The target is the nickel uptake substrate-specific transmembrane region from Gemmata, possibly a single domain of it.

Target sequence: MPRRYLIALPFVALIAGCGERQPEFAVVEGTITRNGRPAAHIEVAFYADENTQGPRTSGTTDANGRYQLLTETGQVGAVAGRYRVCLYDRAPALLVSANRLSLTPAQAQKLPAEVAAKLPSTNGRSSSRVPDPYTRPWETPLRAEVRPGTQALDFQIP

Starting minibinder: SELSPEEWDAFPAVLFDQLYDPIEEIARRRGARARRLLRALAEFMEDLGSRDYAREIRRAARRVRR

The two are predicted to dock like this:
């Protein structure tokens, strides 16, 4: 057996170990609450701070106030690092759409007129559940540190 | 029907959350009219499939003073 044949194999393993760097995405989920209750239809958006190289990632809460982050490309989660967190109330658009398109005349008639006047309109007369500073990346007081793995990050709307 | 299934599932919770302060304001009033408003809203929530929200609004209606 020639000795020359044994020298070539170790070289390949070193090259493979140094070749590529991939960002590690953590799975991030959690619950949004308001007044001690789950808050449905809140968009939660994570914006990387200047020391984190990760794309914007977001999720919208379900009926139980639960969200999971996805990037715009559909990647689950967030790159590990530090984030500013924004909350957006998506309920006014949902309520306007439901009022216009989905209630039958019989259903609309059951809702008392005084109560119906409290629902949001397209002109923005109803108040958002989320205070304005929470909707702006440079003003939000919410911060998150995302670590590798899977984690729950919960937030309360004041 | 134009809402997605997720949007329909969220709708009663979103509606109740939007009406939370109005419900409490009406419950602080006096008289049968305020009580009737809350009972009608509770029936509406039950028709949307939310027995829990309907029960909570009916509890508020019982707090209305004569």
């Amino acid at each position: 057996m020639p000795r020359r044949y044994l020298i070539a194999l170790p070289f390949v393993a070193l090259i493979a170990g140094c070749g590529e760097r991939q960002p590690e995405f953590a799975v991030v989920e959690g619950t949004i609450t308001r007044n001690g209750r789950p808050a449905a239809h809140i968009e939660v958006a994570f914006y990387a701070d200047e020391n984190t190289q990760g794309p914007r990632t977001s999720g919208t809460t379900d009926a139980n106030g639960r969200y999971q982050l996805l990037t715009e490309t559909g990647q689950v989660g967030a790159v590990a690092g530090r984030y500013r967190v924004c909350l957006y109330d998506r309920a006014p658009a949902l309520l306007v759409s439901a009022n216009r398109l989905s209630l039958t005349p019989a259903q609309a008639q059951k809702l008392p007129a005084e109560v119906a006047a409290k629902l949001p309109s397209t002109n923005g007369r109803s108040s958002s559940r989320v205070p304005d500073p929470y909707t702006r990346p440079w003003e939000t007081p919410l911060r998150a540190e995302v670590r590798p793995g899977t984690q729950a990050l919960d937030f309360q709307i004041p | 029907s134009e809402l997605s299934p997720e949007e329909w599932d969220a709708f009663p919770a979103v509606l109740f959350d939007q009406l939370y302060d109005p419900i409490e304001e009406i419950a602080r009033r006096r008289g049968a009219r305020a009580r009737r408003l809350l009972r009608a809203l509770a029936e509406f929530m039950e028709d949307l499939g939310s027995r829990d929200y309907a029960r909570e609004i009916r509890r508020a209606a019982r707090r209305v003073r004569r």

Every structure and every effect on binding described here comes from a computational model, and none has been measured.

## Trial 1: position 14

Changing the binder's valine 14 to isoleucine is predicted to be neutral. Val14, in the first helix, lies against the target's Ala40, Ala91, Leu94 and Leu95. Isoleucine keeps most of this company but trades Leu94 for His41. The largely hydrophobic site seems to accept an extra carbon without rewarding it, so the starting design remains the baseline.

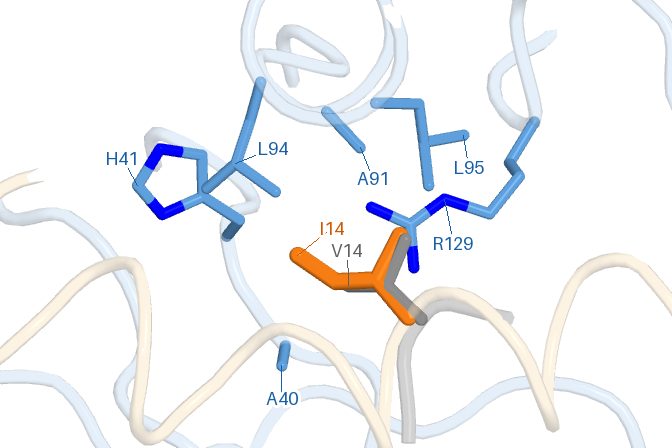
Valine 14 to isoleucine near the target's Ala40, His41, Ala91, Leu94 and Leu95, with the old side chain gray, the new one orange and target residues blue. Each close-up shows one of several predicted models, with close polar atoms joined by dashes; the text goes by what most predictions agree on, which may be fewer bonds.

## Trial 2: position 16

With phenylalanine 16 changed to aspartate, the binder is predicted to bind worse. The ring of Phe16, in the first helix, rests against the target's Arg37. Aspartate might seem a natural partner for arginine, but the model cannot place this variant with confidence. A broad aromatic face probably suits that arginine better than a short, charged side chain does. Phe16 stays.

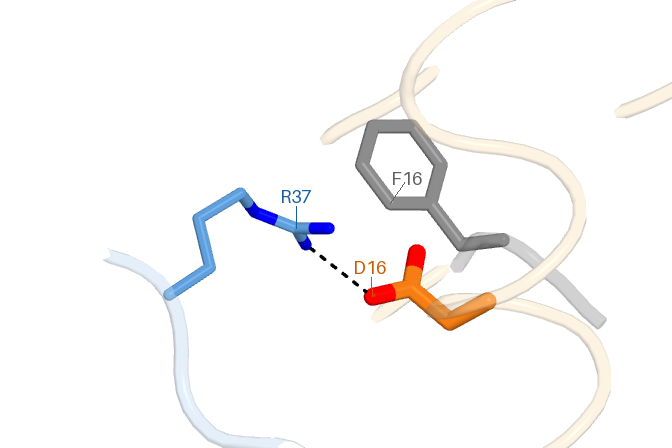
Phenylalanine 16 to aspartate, beside the target's Arg37.

## Trial 3: position 10

A change of alanine 10 to valine is expected to help. From the first helix, Ala10 only grazes the target's Ala40, His41 and Ala63, whereas valine settles against His41 and Asp62. Its branched side chain plausibly fills space that a methyl group leaves open. Elsewhere, the binder's Asp17 gains a salt bridge to the target's Arg37, and the binder's Arg33 loses one to Glu114. Val10 joins the baseline.

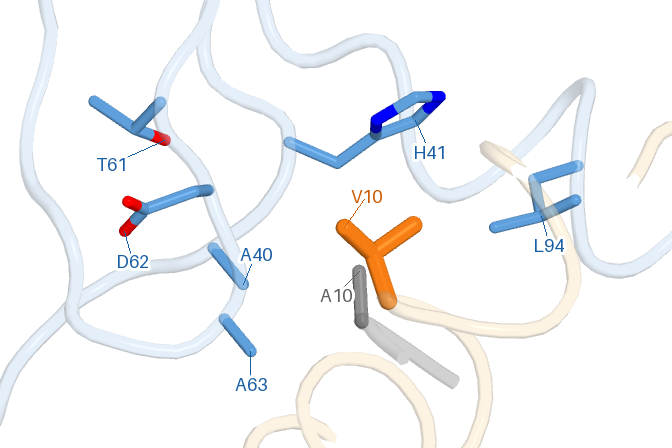
Alanine 10 to valine, with the target's Ala40, His41, Asp62 and Ala63.

## Trial 4: position 37

Changing the binder's leucine 37 to arginine makes binding more likely, by the model. Leu37, in the second helix, touches the target's Pro112. Arginine instead forms a salt bridge with Glu114, while the binder's Arg29 gives up its own bridge to that glutamate. In the first helix, Leu15, Gln18 and Leu19 pick up contacts with the target's Val115, Lys118 and Glu114, respectively, although the second helix sheds some packing. Pairing with Glu114 from this position may seat the binder better. The arginine is carried forward.

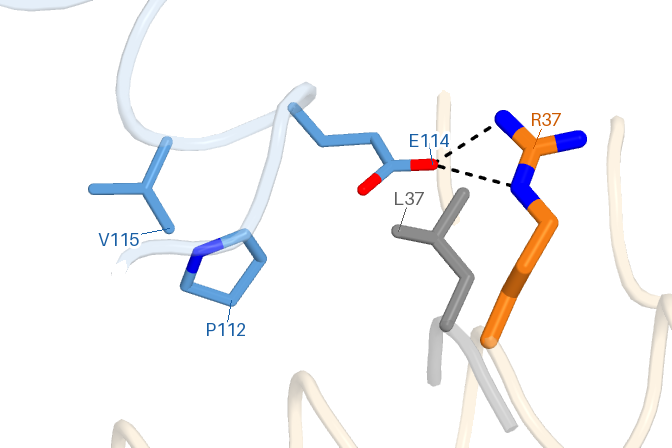
Leucine 37 to arginine, facing the target's Pro112, Glu114 and Val115.

## Trial 5: positions 10, 22 and 37

This trial changes the binder's valine 10 to alanine, proline 22 to valine and arginine 37 to isoleucine, and the result is predicted to bind far worse. Ala10 keeps the target's His41 but loses Asp62. Val22, in the first helix, leans on Lys118, which proline only brushed. Ile37 contacts Pro112 but cannot form a salt bridge with Glu114, and the first-helix contacts that arrived with the arginine disappear. Removing both earlier gains is a likely explanation, though the effect of Val22 cannot be separated out. The baseline is unchanged.

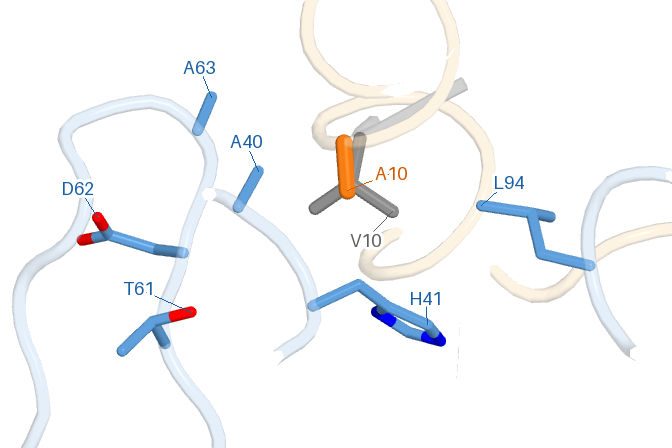
Valine 10 to alanine, one of this trial's changes, near the target's His41, Asp62 and Ala63.

## Trial 6: position 14

Changing valine 14 to histidine is predicted to be strongly deleterious. The binder's valine nestles among the target's Ala40, His41, Ala91 and Leu95, and with histidine no reliable binding arrangement emerges. Since isoleucine is tolerated here, the likely trouble is a bulkier, polar ring in a site suited to compact aliphatic groups. Val14 is retained.

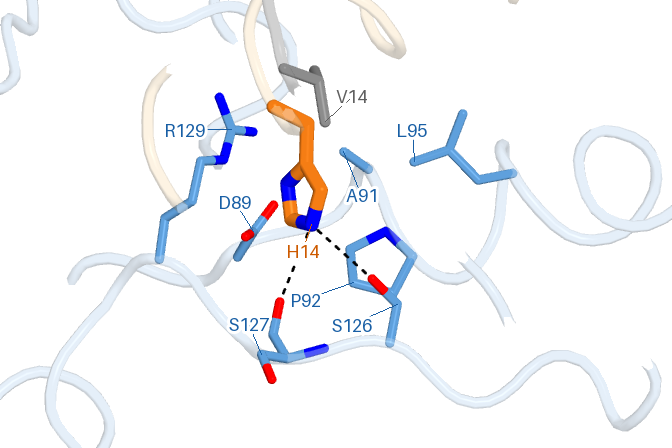
Valine 14 to histidine, with the target's Ala91, Pro92, Leu95 and Arg129.

## Trial 7: position 3

The binder is about as likely to bind, by the model, after a change of leucine 3 to phenylalanine. In the N-terminal loop, Leu3 meets the target's Ser97 and Ala98. Phenylalanine keeps Ser97, leaves Ala98 and reaches Leu94 and Leu101. This edge of the interface appears to take either hydrophobic side chain equally well, and the baseline keeps leucine.

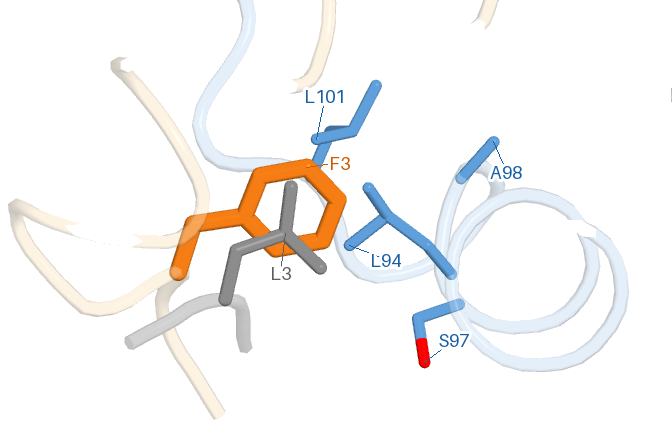
Leucine 3 to phenylalanine, alongside the target's Leu94, Ser97, Ala98 and Leu101.

## Trial 8: position 43

Changing glutamate 43 to tryptophan is expected neither to help nor to hurt. Glu43, in the binder's second helix, forms a salt bridge with the target's Lys110, and tryptophan lies against the same lysine. Lysine offers both a charged tip and a hydrocarbon stem, so one interaction may replace the other, or neither may matter much. The change is not kept.

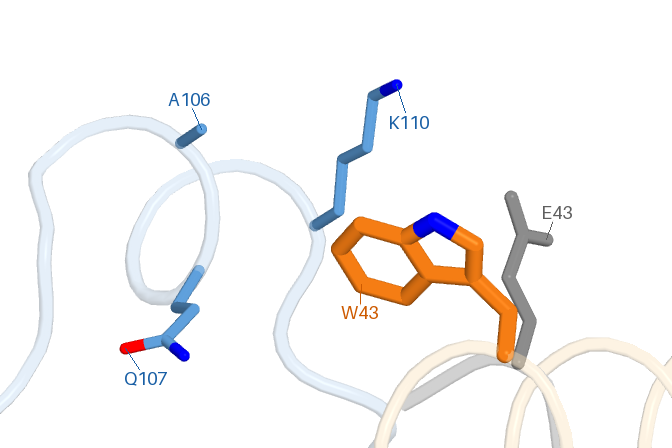
Glutamate 43 to tryptophan, near the target's Ala106, Gln107 and Lys110.

## Trial 9: position 17

A change of aspartate 17 to alanine is expected to hurt badly. From the binder's first helix, Asp17 forms salt bridges with the target's Arg37 and Arg129. Alanine has neither the charge nor the reach to do so, and the model no longer finds a convincing placement for the binder. This suggests that the carboxylate anchors the helix to the target's basic patch. Asp17 stays.

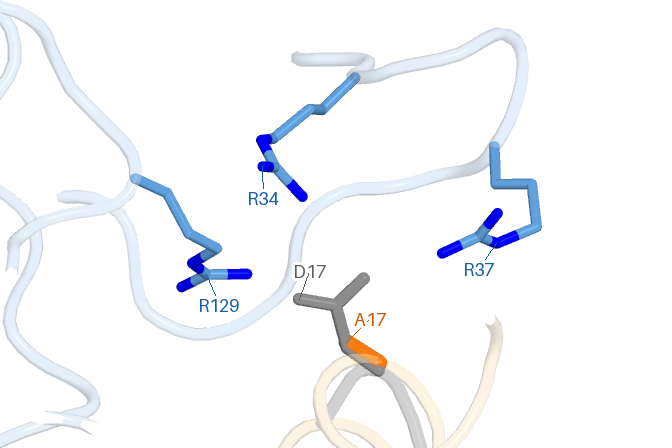
Aspartate 17 to alanine, with the variant laid onto the earlier design's pose, near the target's Arg34, Arg37 and Arg129.

## Trial 10: position 37

With its arginine 37 changed to glutamine, the binder is less likely to bind, by the model. Glutamine touches the target's Pro112, as leucine and isoleucine do, but gives up the salt bridge to Glu114. The binder's Arg29 resumes that pairing, while Leu15 and Gln18 lose their contacts with the target's Val115 and Lys118. This single change supports the inference that positive charge matters here and that polarity alone is not enough. The baseline keeps arginine.

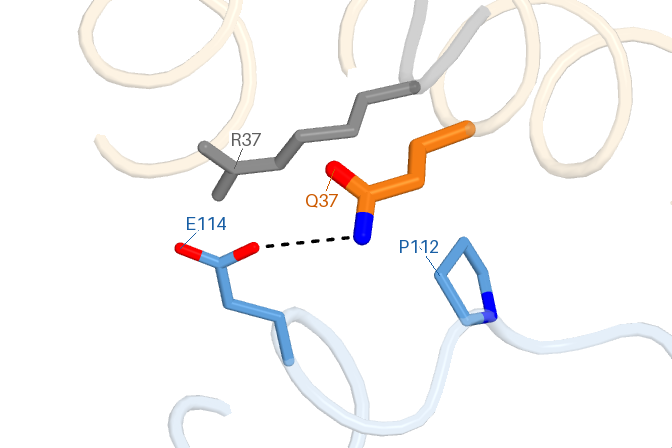
Arginine 37 to glutamine, beside the target's Pro112 and Glu114.

## Trial 11: position 41

Changing leucine 41 to proline is predicted to be beneficial. Leu41, in the binder's second helix, contacts the target's Pro112 and Glu114. Proline meets the more hydrophobic grouping of Leu111, Pro112 and Val115, and the binder shifts on the target. Its Leu3, Phe16 and Leu19 gain contacts, while Trp8, Phe11 and Leu15 lose some.

Proline usually disrupts a helix because it cannot donate a backbone hydrogen bond. Here its compact ring, perhaps with a local bend, may allow a closer fit, although the gain could come from the overall repositioning. Pro41 enters the baseline.

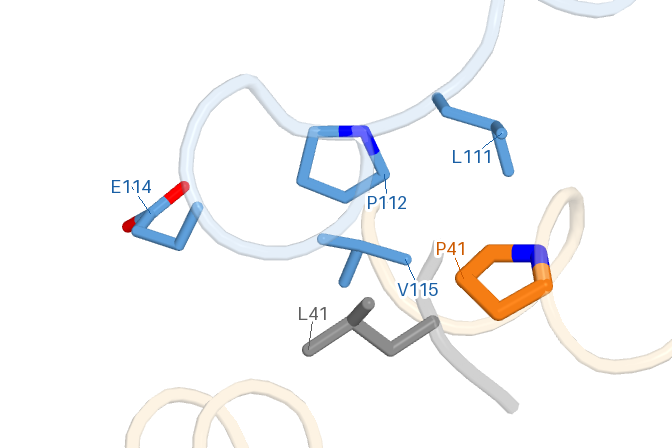
Leucine 41 to proline, with the target's Leu111, Pro112, Glu114 and Val115.

## Trial 12: positions 21, 43 and 45

Together, changes of aspartate 21 to glutamate, glutamate 43 to aspartate and methionine 45 to phenylalanine give a binder predicted to bind better. In the first helix, position 21 exchanges a faint contact with the target's Arg34 for one with Asn35. In the second, Asp43 just reaches the target's Gln107, where Glu43 has no consistent partner in the baseline. Position 45 has none before or after.

These contacts do not explain the gain, and no single change can be credited. The effect may be indirect: the binder's Gln18 now hydrogen bonds to the backbone of Lys118, Ile23 meets Val115 and Asp47 meets Gln107, although Asp17 loses its bridge to the target's Arg37. All three changes are carried forward.

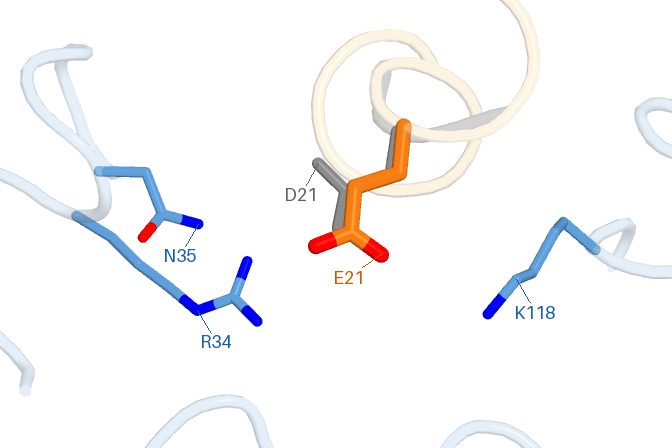
Aspartate 21 to glutamate, one of this trial's changes, near the target's Arg34, Asn35 and Lys118.

## Trial 13: position 13

The predicted effect of changing alanine 13 to aspartate is neutral. Both side chains, projecting from the binder's first helix, touch the target's Ala63, which offers no complementary charge. The binder's Asp17 picks up interactions with the target's Arg34 and Arg129, but these bring no net benefit. Ala13 remains.

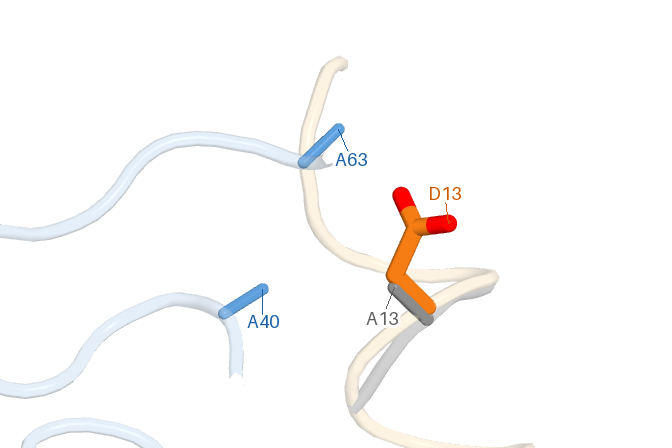
Alanine 13 to aspartate, beside the target's Ala40 and Ala63.

## Trial 14: positions 14, 41 and 44

Changing valine 14 to tyrosine, proline 41 to isoleucine and phenylalanine 44 to valine in one step is predicted to be deleterious. Tyr14 leaves the target's Ala40, extends toward Pro92, Leu101, Pro120 and Arg129, and hydrogen bonds to the backbone of Ser127. Ile41 keeps proline's partners, Leu111 and Pro112. Val44, in the second helix, loses the aromatic ring's contacts with Pro105 and Ala108 and meets Leu103 and Lys110 instead.

The binder shifts, and its Leu3 and Trp8 lose Leu103 while Val10 loses Asp62. Tyrosine may be too large for the valine site, in keeping with the histidine result, but any of the changes could be responsible. None is kept.

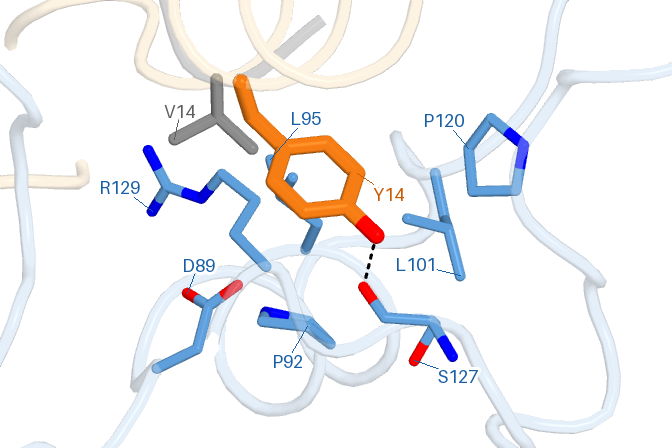
Valine 14 to tyrosine, one of this trial's changes, among the target's Pro92, Leu95, Leu101, Pro120, Ser127 and Arg129.

## Trial 15: position 15

With leucine 15 changed to isoleucine, the binder is predicted to bind about as well as the baseline. This first-helix position keeps its contact with the target's Leu95 and adds Pro120. However, the binder's Phe11 loses Leu95, and Gln18 loses its hydrogen bond to Lys118. The gains and losses may cancel, and Leu15 stays.

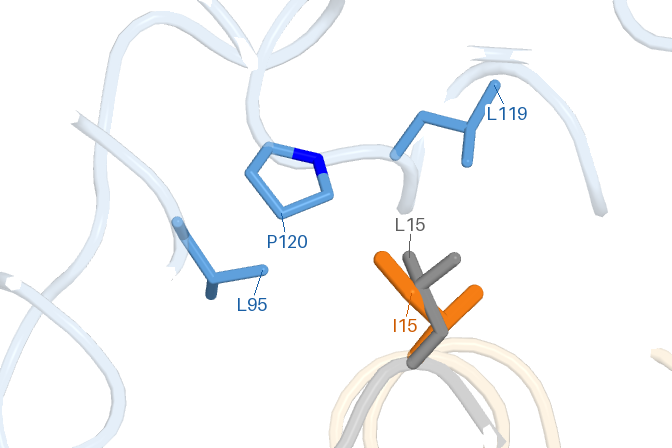
Leucine 15 to isoleucine, with the target's Leu95, Leu119 and Pro120.

## Trial 16: position 16

Changing phenylalanine 16 to tyrosine makes no appreciable difference to predicted binding. Either ring lies against the target's Arg37, whose salt bridge passes from the binder's Glu56 to its Asp17. Set beside the aspartate trial, this suggests that the aromatic face is what counts and that the hydroxyl adds little. The baseline keeps phenylalanine.

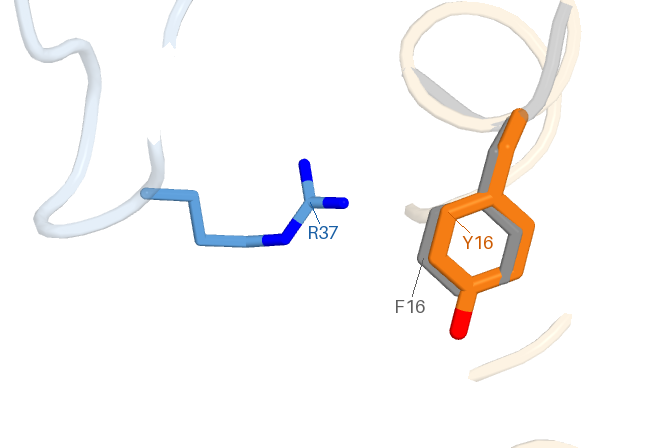
Phenylalanine 16 to tyrosine, next to the target's Arg37.

## The resulting design

The best design is the baseline from trial 12. It differs from the start at Val10, Glu21, Arg37, Pro41, Asp43 and Phe45, and is predicted to bind far better, with a confidently modelled interface.

Final sequence: SELSPEEWDVFPAVLFDQLYEPIEEIARRRGARARRRLRAPADFFEDLGSRDYAREIRRAARRVRR

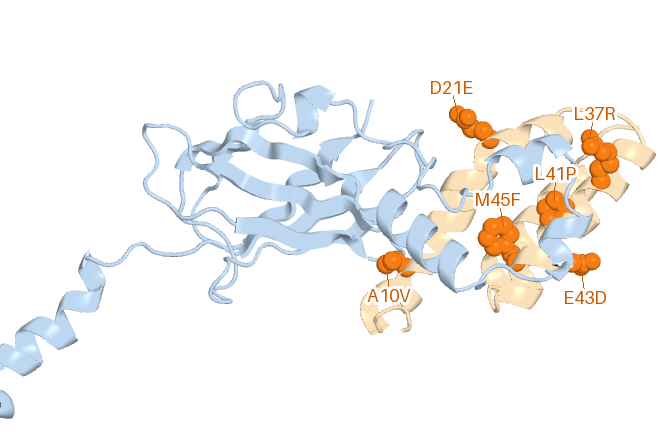
The whole final complex, with the target pale blue, the binder pale orange and the side chains that differ from the start as orange spheres.

## What the target wants

The predictions favor a first helix that combines hydrophobic packing with an acidic anchor. Binder position 14 calls for valine or isoleucine against the target's Ala40, Ala91 and Leu95, and position 10 prefers valine to alanine beside His41 and Asp62. Position 16 suits an aromatic ring against the target's Arg37, and Asp17 supplies a negative charge for Arg129. The binder's Leu3, Trp8, Phe11 and Leu15 cover the hydrophobic stretch from Leu94 to Leu103, with latitude for similar side chains at positions 3 and 15.

In the second helix, the predictions favor arginine at 37 for the target's Glu114 and proline over leucine at 41 beside Leu111 and Pro112. Phe44 covers the target's surface from Pro105 to Leu111, though it is never tested alone. Glu21, Asp43 and Phe45 are supported only as a set.

The model argues against removing the charge at binder position 17 or 37, replacing the ring at 16 with aspartate, and placing histidine, or possibly any large ring, at 14. Extra contacts alone are a poor guide, since several variants gain them without any improvement in predicted binding.